Computed effects of mutations in a minibinder against a phage gp6-like head-tail connector protein

The target is a phage gp6-like head-tail connector protein from unclassified Gilliamella, and the sequence used may be one domain of it: MIVDLEIMKQHLSIDNDLTIHDKLIKSYIQAAHKHIENELNSKIVTSSEQISECGSKKVIYFDESLRQAVYLIVTHWFENRGIISVGNNVNKLPMAVDVLLFPYREHFIG

The starting design is a 66-residue minibinder: SDEEDRELLKKMMYENPELAERLQKFILEKMSGESDKEKLIKSIVNWAKNQGFTDEEIKLVKKALT

Predicted complex (target, then binder):
Amino acid sequence: MIVDLEIMKQHLSIDNDLTIHDKLIKSYIQAAHKHIENELNSKIVTSSEQISECGSKKVIYFDESLRQAVYLIVTHWFENRGIISVGNNVNKLPMAVDVLLFPYREHFIG
Amino acid sequence: SDEEDRELLKKMMYENPELAERLQKFILEKMSGESDKEKLIKSIVNWAKNQGFTDEEIKLVKKALT
């Protein structure tokens, strides 16, 4: 996983000894990873050796901005995990995610 | 509404991509170093004024961080 479970639990203020959410948090980390790749139409890599596995998709290196985006996304899903929403508002990610991802987006000028 | 504000934020960033990149780098620096929300907001507002953000843009940035 691109983010350590223990570090993500610290961000959520969950004691490392409390393991009842571990599977859920791992699933959210993996889902946040895929969500970012889909939003950016890109593959995230942690080393140059992974580039050959990416095919024709744009490759981006995992960095601190993407790490913070994962933290925000997982935190949002975790804090809202028990809420059933009929509208759009509860399921929308924090606007800070849009700012953190913006430099990686493809921009069409003119 | 939150949906309208999100669209305005996206429009601001697409219209001035260099400004958006400076904002992203500043937010990233402050998120990794500062945990006091009041200090974080004040720092971003002061920085944004110095960068030439309009009052409307500053309101959107503040909302993105809260």

All structures and all effects on binding described here come from computation, with the effects judged from modelled interfaces; none was measured in an experiment.

1. The first design carries two mutations, Leu9 to Arg and Glu21 to Arg. In the parent, which here is the starting design, Leu9 on helix 1 rests against the target's Met95 and Val99, while Glu21 on helix 2 touches the target's Pro103. Together the mutations are predicted to impair binding severely, and the parent is retained. The model no longer places the binder reliably, so no new contacts can be read. A likely contributor is the charge that Arg9 would bring to a greasy patch, but the share of each mutation is unknown.

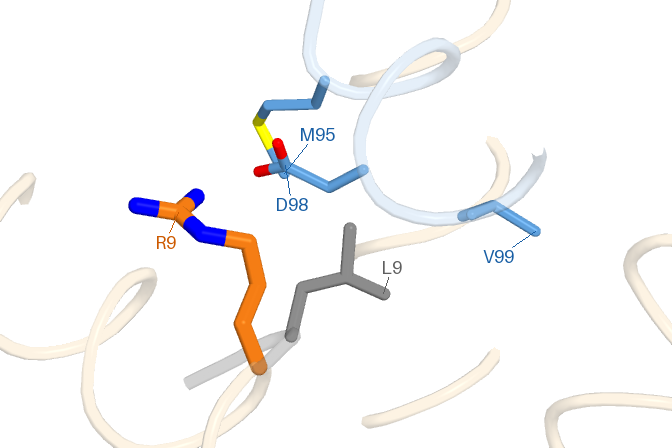
Close-up of Leu9 to Arg, with the variant laid onto the earlier design's pose: old side chain gray, new one orange, and target residues Met95, Asp98 and Val99 blue. Only one of the repeated predictions is pictured each time, with dashes for its possible hydrogen bonds; the text counts only contacts that most of the models share.

2. The next design has a single mutation, Leu23 to Ile. Leu23 lies on helix 2 of the binder, and in the parent its side chain meets the target's Val99. Predicted binding is far weaker with Ile, and the parent stays as it was. Again the model gives no dependable placement, so the contacts cannot explain the loss. Leu and Ile are equally greasy and equal in size, so the difference may lie in the shape of the side chain, which branches closer to the backbone in Ile.

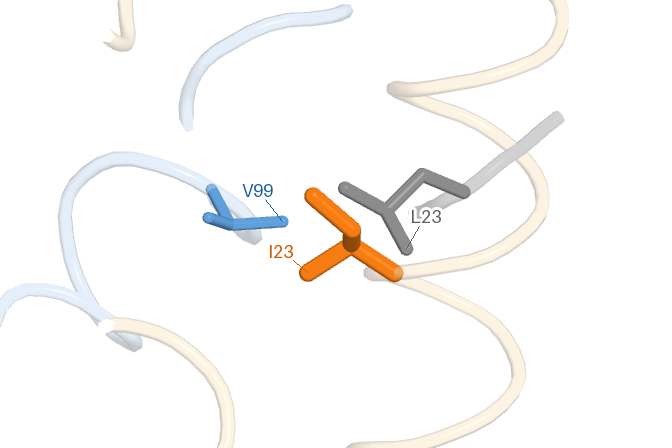
Close-up of Leu23 to Ile, with target residue Val99.

3. Ala20 to Trp changes a small residue on helix 2 that sits against the target's Phe102. The mutation is predicted to weaken binding greatly, and the design is not carried forward. No trustworthy arrangement of the complex emerges, so the fate of the contact with Phe102 is unknown. The probable problem is size: Trp is much bulkier than Ala and may not fit where the helix lies close to the target.

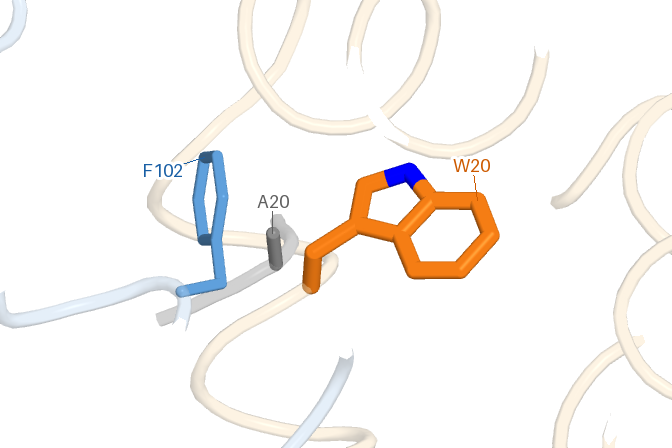
Close-up of Ala20 to Trp, with target residue Phe102.

4. Pro17 to Lys alters a position on helix 2 where the parent's Pro touches the target's Phe102. Predicted affinity increases, and this design becomes the new parent. Lys17 keeps the contact with Phe102 and adds one with the target's His107. Nearby, the binder's Tyr14 gives up its packing against those same two residues, and its side chain hydrogen-bonds to the backbone of the target's Phe108 instead. The longer, more flexible side chain of Lys probably accounts for the extra reach to His107.

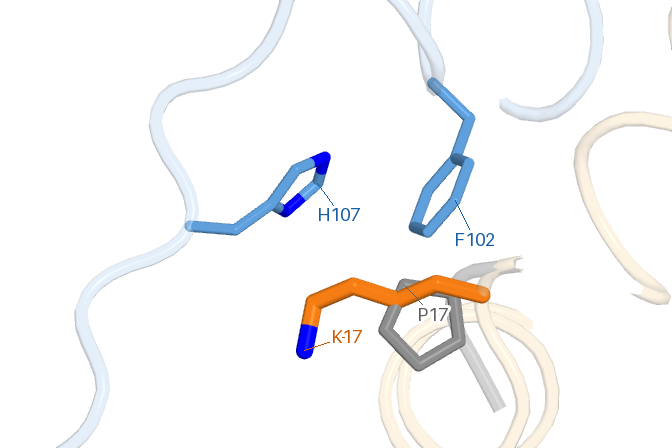
Close-up of Pro17 to Lys, with target residues Phe102 and His107.

5. This design combines Glu3 to Ser and Tyr14 to Phe, both on helix 1. In the parent, Glu3 makes only marginal contact with the target's Lys92, and the Tyr14 side chain hydrogen-bonds to the backbone of Phe108. The pair is predicted to bind more weakly, so Lys17 remains the only change carried forward. Ser3 has no lasting contact with the target, whereas Phe14 lies against the target's His107 and Ile109. Phe lacks the hydroxyl group of Tyr and cannot make the hydrogen bond, which may explain part of the loss, although the two mutations are not separated.

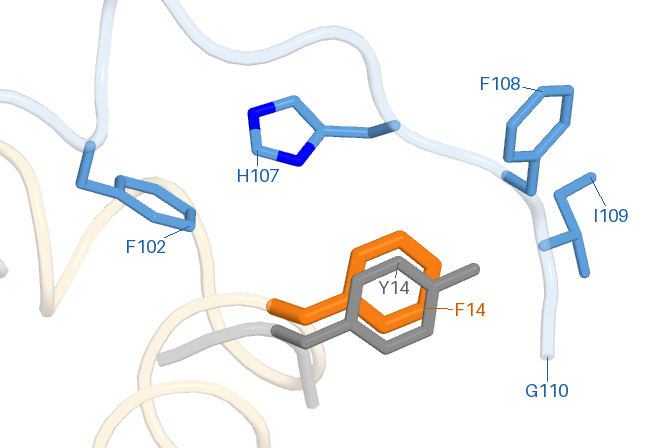
Close-up of Tyr14 to Phe, with target residues Phe102, His107, Phe108, Ile109 and Gly110.

6. Asp2 to Tyr falls near the start of helix 1, where the parent's Asp only grazes the target's Asn89, Lys92 and Met95. The mutation is predicted to improve binding, and Tyr2 joins Lys17 in the parent. The new side chain covers Lys92, Leu93 and Met95 and hydrogen-bonds to the backbone of Leu93. There are costs elsewhere: the binder's Arg6 loses its own hydrogen bond to that backbone and comes near the target's Arg105, a like charge, while Gln24 loses its hydrogen bond to the backbone of Leu100. The larger aromatic surface of Tyr plausibly outweighs these losses.

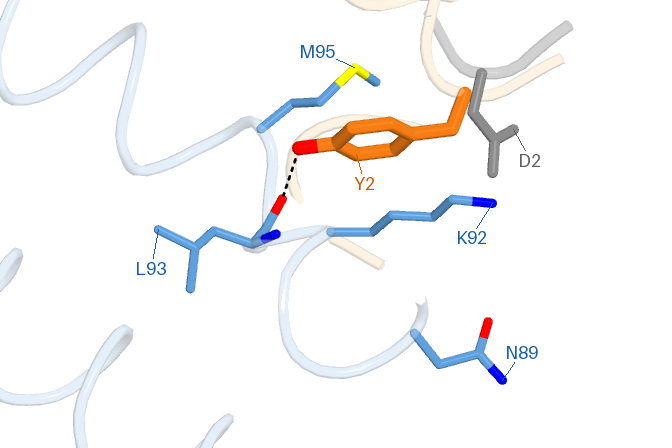
Close-up of Asp2 to Tyr, with target residues Asn89, Lys92, Leu93 and Met95.

7. Two mutations come together here, Leu28 to Val on helix 2 and Ala48 to Met on helix 3. Leu28 touches the target's Glu64, Ser65, Gln68 and Leu100, while Ala48 has no steady contact with the target. Predicted binding is stronger, and both mutations enter the parent. Val28 retains only Glu64 and Ser65, and Met48 still does not contact the target. Around them, Glu21 regains Pro103, Gln24 regains its hydrogen bond to the backbone of Leu100, and Met31 moves from Leu72 to Leu100, though Leu23 loses Val99. The smaller Val may let helix 2 settle differently, but the gain cannot be assigned to either mutation.

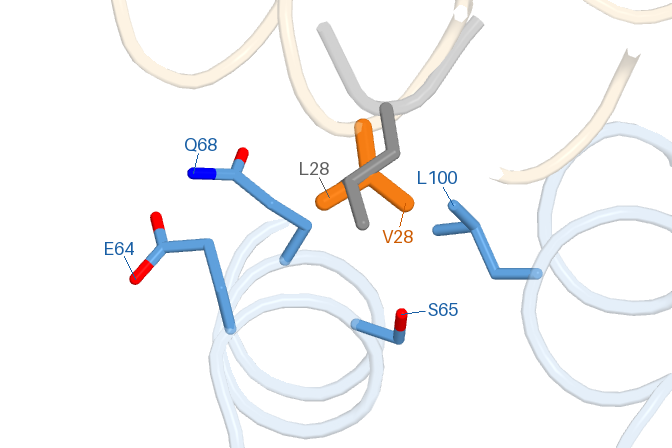
Close-up of Leu28 to Val, with target residues Glu64, Ser65, Gln68 and Leu100.

8. Tyr2 to Trp exchanges one aromatic residue for another on helix 1. The parent's Tyr2 rests on the target's Lys92 and Met95 and hydrogen-bonds to the backbone of Leu93. Predicted affinity is essentially unchanged, and the parent keeps Tyr. Trp2 maintains the contact with Lys92 and the hydrogen bond to Leu93 but no longer packs against Met95. Both side chains are large, aromatic and able to hydrogen-bond, which probably explains why they are interchangeable here.

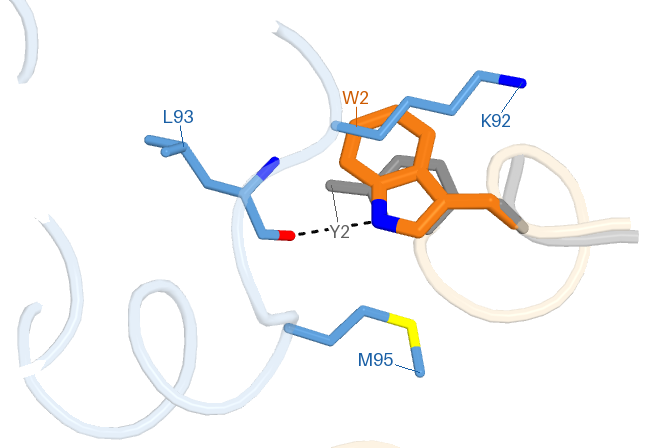
Close-up of Tyr2 to Trp, with target residues Lys92, Leu93 and Met95.

9. Lys17 to Asn and Gln24 to Arg are made together on helix 2. Lys17 touches the target's Phe102 and His107. Gln24 contacts Val99, Leu100 and Pro103, and its side chain hydrogen-bonds to Ser65 and to the backbone of Leu100. The double mutation is predicted to impair binding, and neither change is kept. Asn17 reaches only Phe102; Arg24 keeps everything except the hydrogen bond to Leu100. Glu21 also loses Phe102 and Pro103, and Ser32 loses Glu64, while Arg6 gains a salt bridge with the target's Glu39. The shorter Asn and the lost hydrogen bond could both contribute, in proportions that remain unknown.

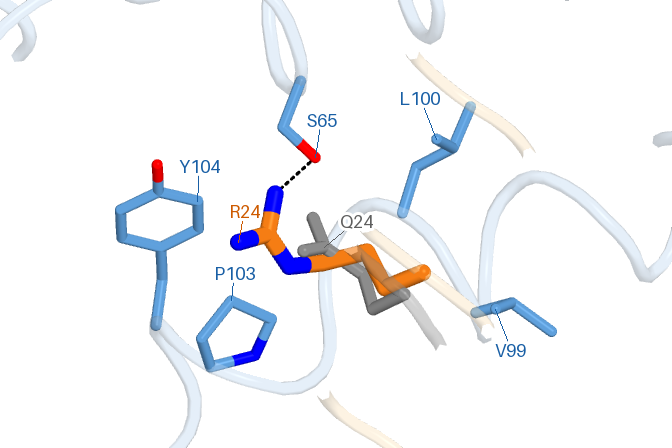
Close-up of Gln24 to Arg, with target residues Ser65, Val99, Leu100, Pro103 and Tyr104.

10. Gln24 to Leu tests the same helix 2 position alone. The parent's Gln combines packing against Val99, Leu100 and Pro103 with hydrogen bonds to Ser65 and the backbone of Leu100. With Leu, the design is predicted to bind much more weakly, and Gln24 is retained. Leu24 still packs against all three target residues, but both hydrogen bonds are gone. Arg6 and Met13 also lose contact with Asp98, and Lys17 with His107. Since the packing at position 24 survives, the missing polar group is the likeliest cause.

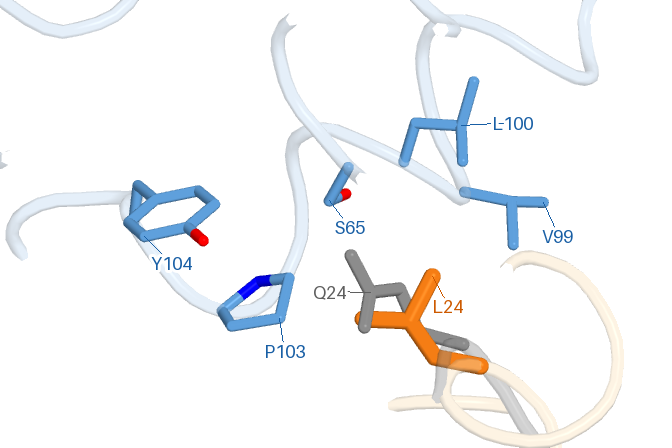
Close-up of Gln24 to Leu, with target residues Ser65, Val99, Leu100, Pro103 and Tyr104.

11. Lys17 to Met returns to the helix 2 residue that touches Phe102 and His107 of the target. Predicted binding stays about the same, and Lys remains in the parent. Met17 makes the same two contacts. Lys and Met are both long and flexible but only Lys is charged, so the reach of the side chain seems to matter more here than its charge.

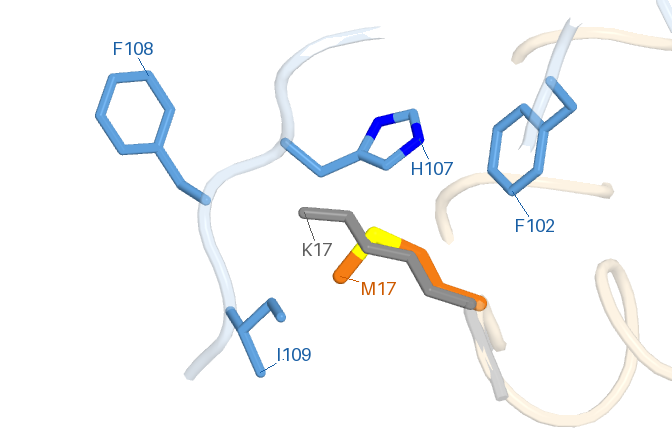
Close-up of Lys17 to Met, with target residues Phe102, His107, Phe108 and Ile109.

12. This design pairs Leu9 to Arg on helix 1 with Lys63 to Ser on helix 4. Leu9 packs against the target's Met95 and Val99, while Lys63 has only slight contact with Met95. The combination is predicted to impair binding severely, and the parent does not change. No reliable pose is obtained, so neither new side chain can be assigned a contact. Placing a charged Arg against Met95 and Val99 is a plausible cause, but Lys63 to Ser cannot be excluded as a contributor.

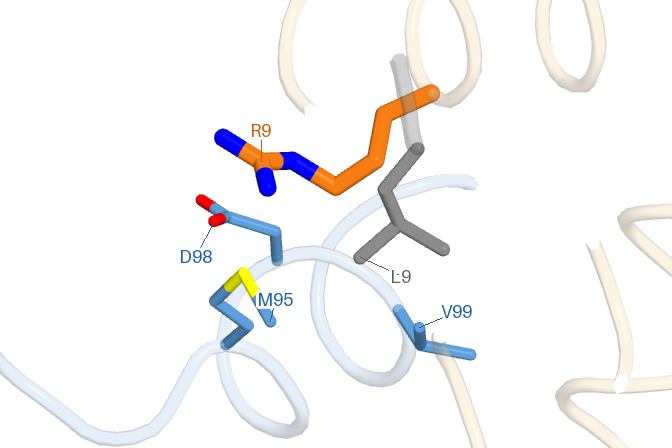
Close-up of Leu9 to Arg, with the variant laid onto the earlier design's pose and target residues Met95, Asp98 and Val99.

13. Ala20 to Ser makes a small change on helix 2, where the parent's Ala rests against the target's Phe102. The mutation has next to no predicted effect on binding, and Ala is kept. Ser20 preserves the contact with Phe102. Ser is only slightly larger than Ala, so it probably fits the same space, and its added hydroxyl group brings no recorded new contact.

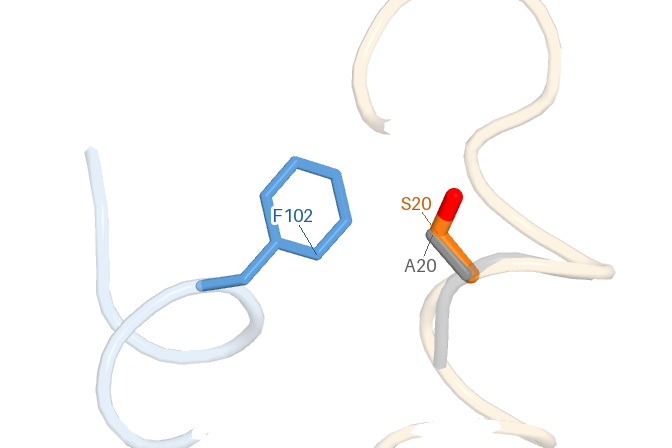
Close-up of Ala20 to Ser, with target residue Phe102.

14. Ala64 to Leu enlarges a residue on helix 4. In the parent, Ala64 touches the target's Met95, and its backbone hydrogen-bonds to the backbone of Ala96. Predicted affinity decreases sharply, and Ala64 stays. Leu64 still meets Met95, but the backbone hydrogen bond disappears. Elsewhere, Arg6 gains a salt bridge with Glu39 and Met31 gains Leu72, while Ser32 loses Glu64. The bulk of Leu probably holds the two backbones too far apart.

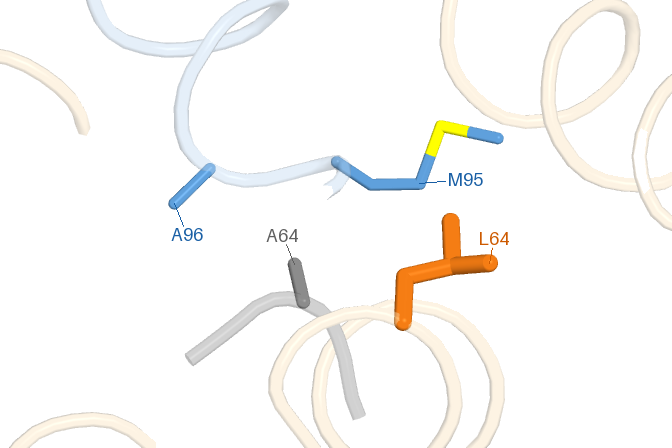
Close-up of Ala64 to Leu, with target residues Met95 and Ala96.

15. Gln24 to Phe places an aromatic ring at the helix 2 position that hydrogen-bonds to Ser65 and the backbone of Leu100 while packing against Val99, Leu100 and Pro103. This design is predicted to bind far more weakly, and the parent is unaltered. The model offers no confident placement from which to read contacts. Phe cannot replace the hydrogen bonds of Gln, and its larger ring may also fit poorly.

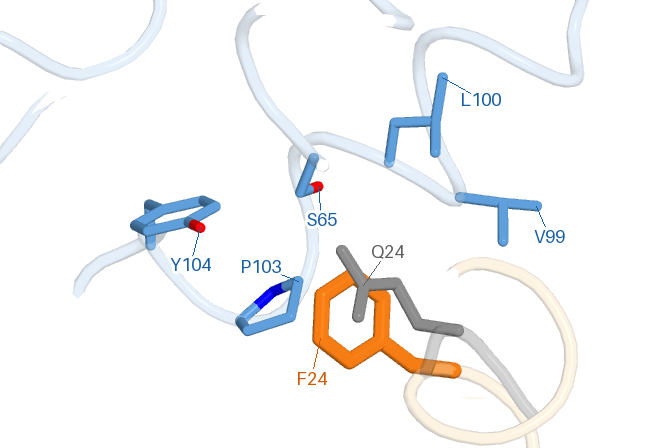
Close-up of Gln24 to Phe, with target residues Ser65, Val99, Leu100, Pro103 and Tyr104.

16. Leu9 to Gln and Met31 to Trp change helix 1 and helix 2 at once. Leu9 sits against the target's Met95 and Val99, and Met31 against Gln68 and Leu100. Together they are predicted to weaken binding drastically, and neither is adopted. The complex is not modelled with confidence, so the new contacts are unknown. A polar Gln against greasy residues and a bulky Trp in place of Met are both possible causes, and nothing here separates them.

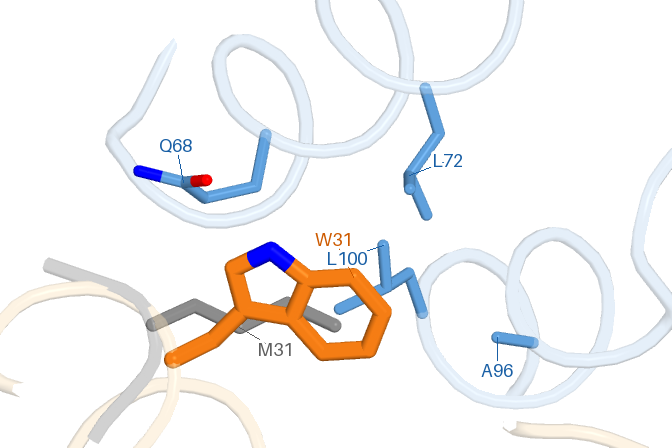
Close-up of Met31 to Trp, with target residues Gln68, Leu72, Ala96 and Leu100.

The best design overall is therefore the parent established by the seventh design. It differs from the starting design by Asp2 to Tyr, Pro17 to Lys, Leu28 to Val and Ala48 to Met, and its predicted binding is far stronger. Its sequence is: SYEEDRELLKKMMYENKELAERLQKFIVEKMSGESDKEKLIKSIVNWMKNQGFTDEEIKLVKKALT

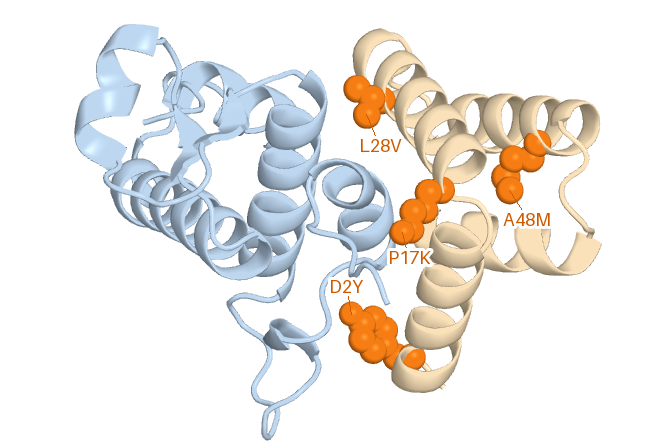
The whole final complex, with the target pale blue, the binder pale orange, and the side chains that differ from the starting design shown as orange spheres.

What the predictions favor is a binder whose helices 1 and 2 cover the target's greasy surface around Met95, Val99, Leu100 and Phe102, with polar groups at a few defined points. Position 24 is the clearest of these points: Gln both packs and hydrogen-bonds, to Ser65 and to the backbone of Leu100, and greasy replacements that give up those bonds are predicted to cost a great deal. Position 2 favors a large aromatic residue that can hydrogen-bond to the backbone of Leu93, with Tyr and Trp about equal. Position 17 favors a long, flexible side chain that reaches both Phe102 and His107, whether charged or not.

Close contact calls for small residues. Position 20 accepts Ala or Ser beside Phe102 but not Trp, and position 64 needs Ala rather than Leu next to Met95 and Ala96. Position 23 favors Leu over Ile, for reasons the contacts do not show.

Other lessons are less certain. Leu9 probably needs to stay greasy against Met95 and Val99, since every design with Arg or Gln there is predicted to fare far worse, but each also carries a second mutation. Tyr14 may owe part of its value to its hydroxyl group, and the benefit of Val28 cannot be separated from that of Met48. Arg6, which forms a salt bridge with Asp98 in the final model, is never mutated, so its importance is untested. The main things to avoid are bulk where the helices lie close to the target, and the loss of hydrogen-bonding groups at position 24; charge facing Met95 and Val99 is also best avoided, though with less certainty.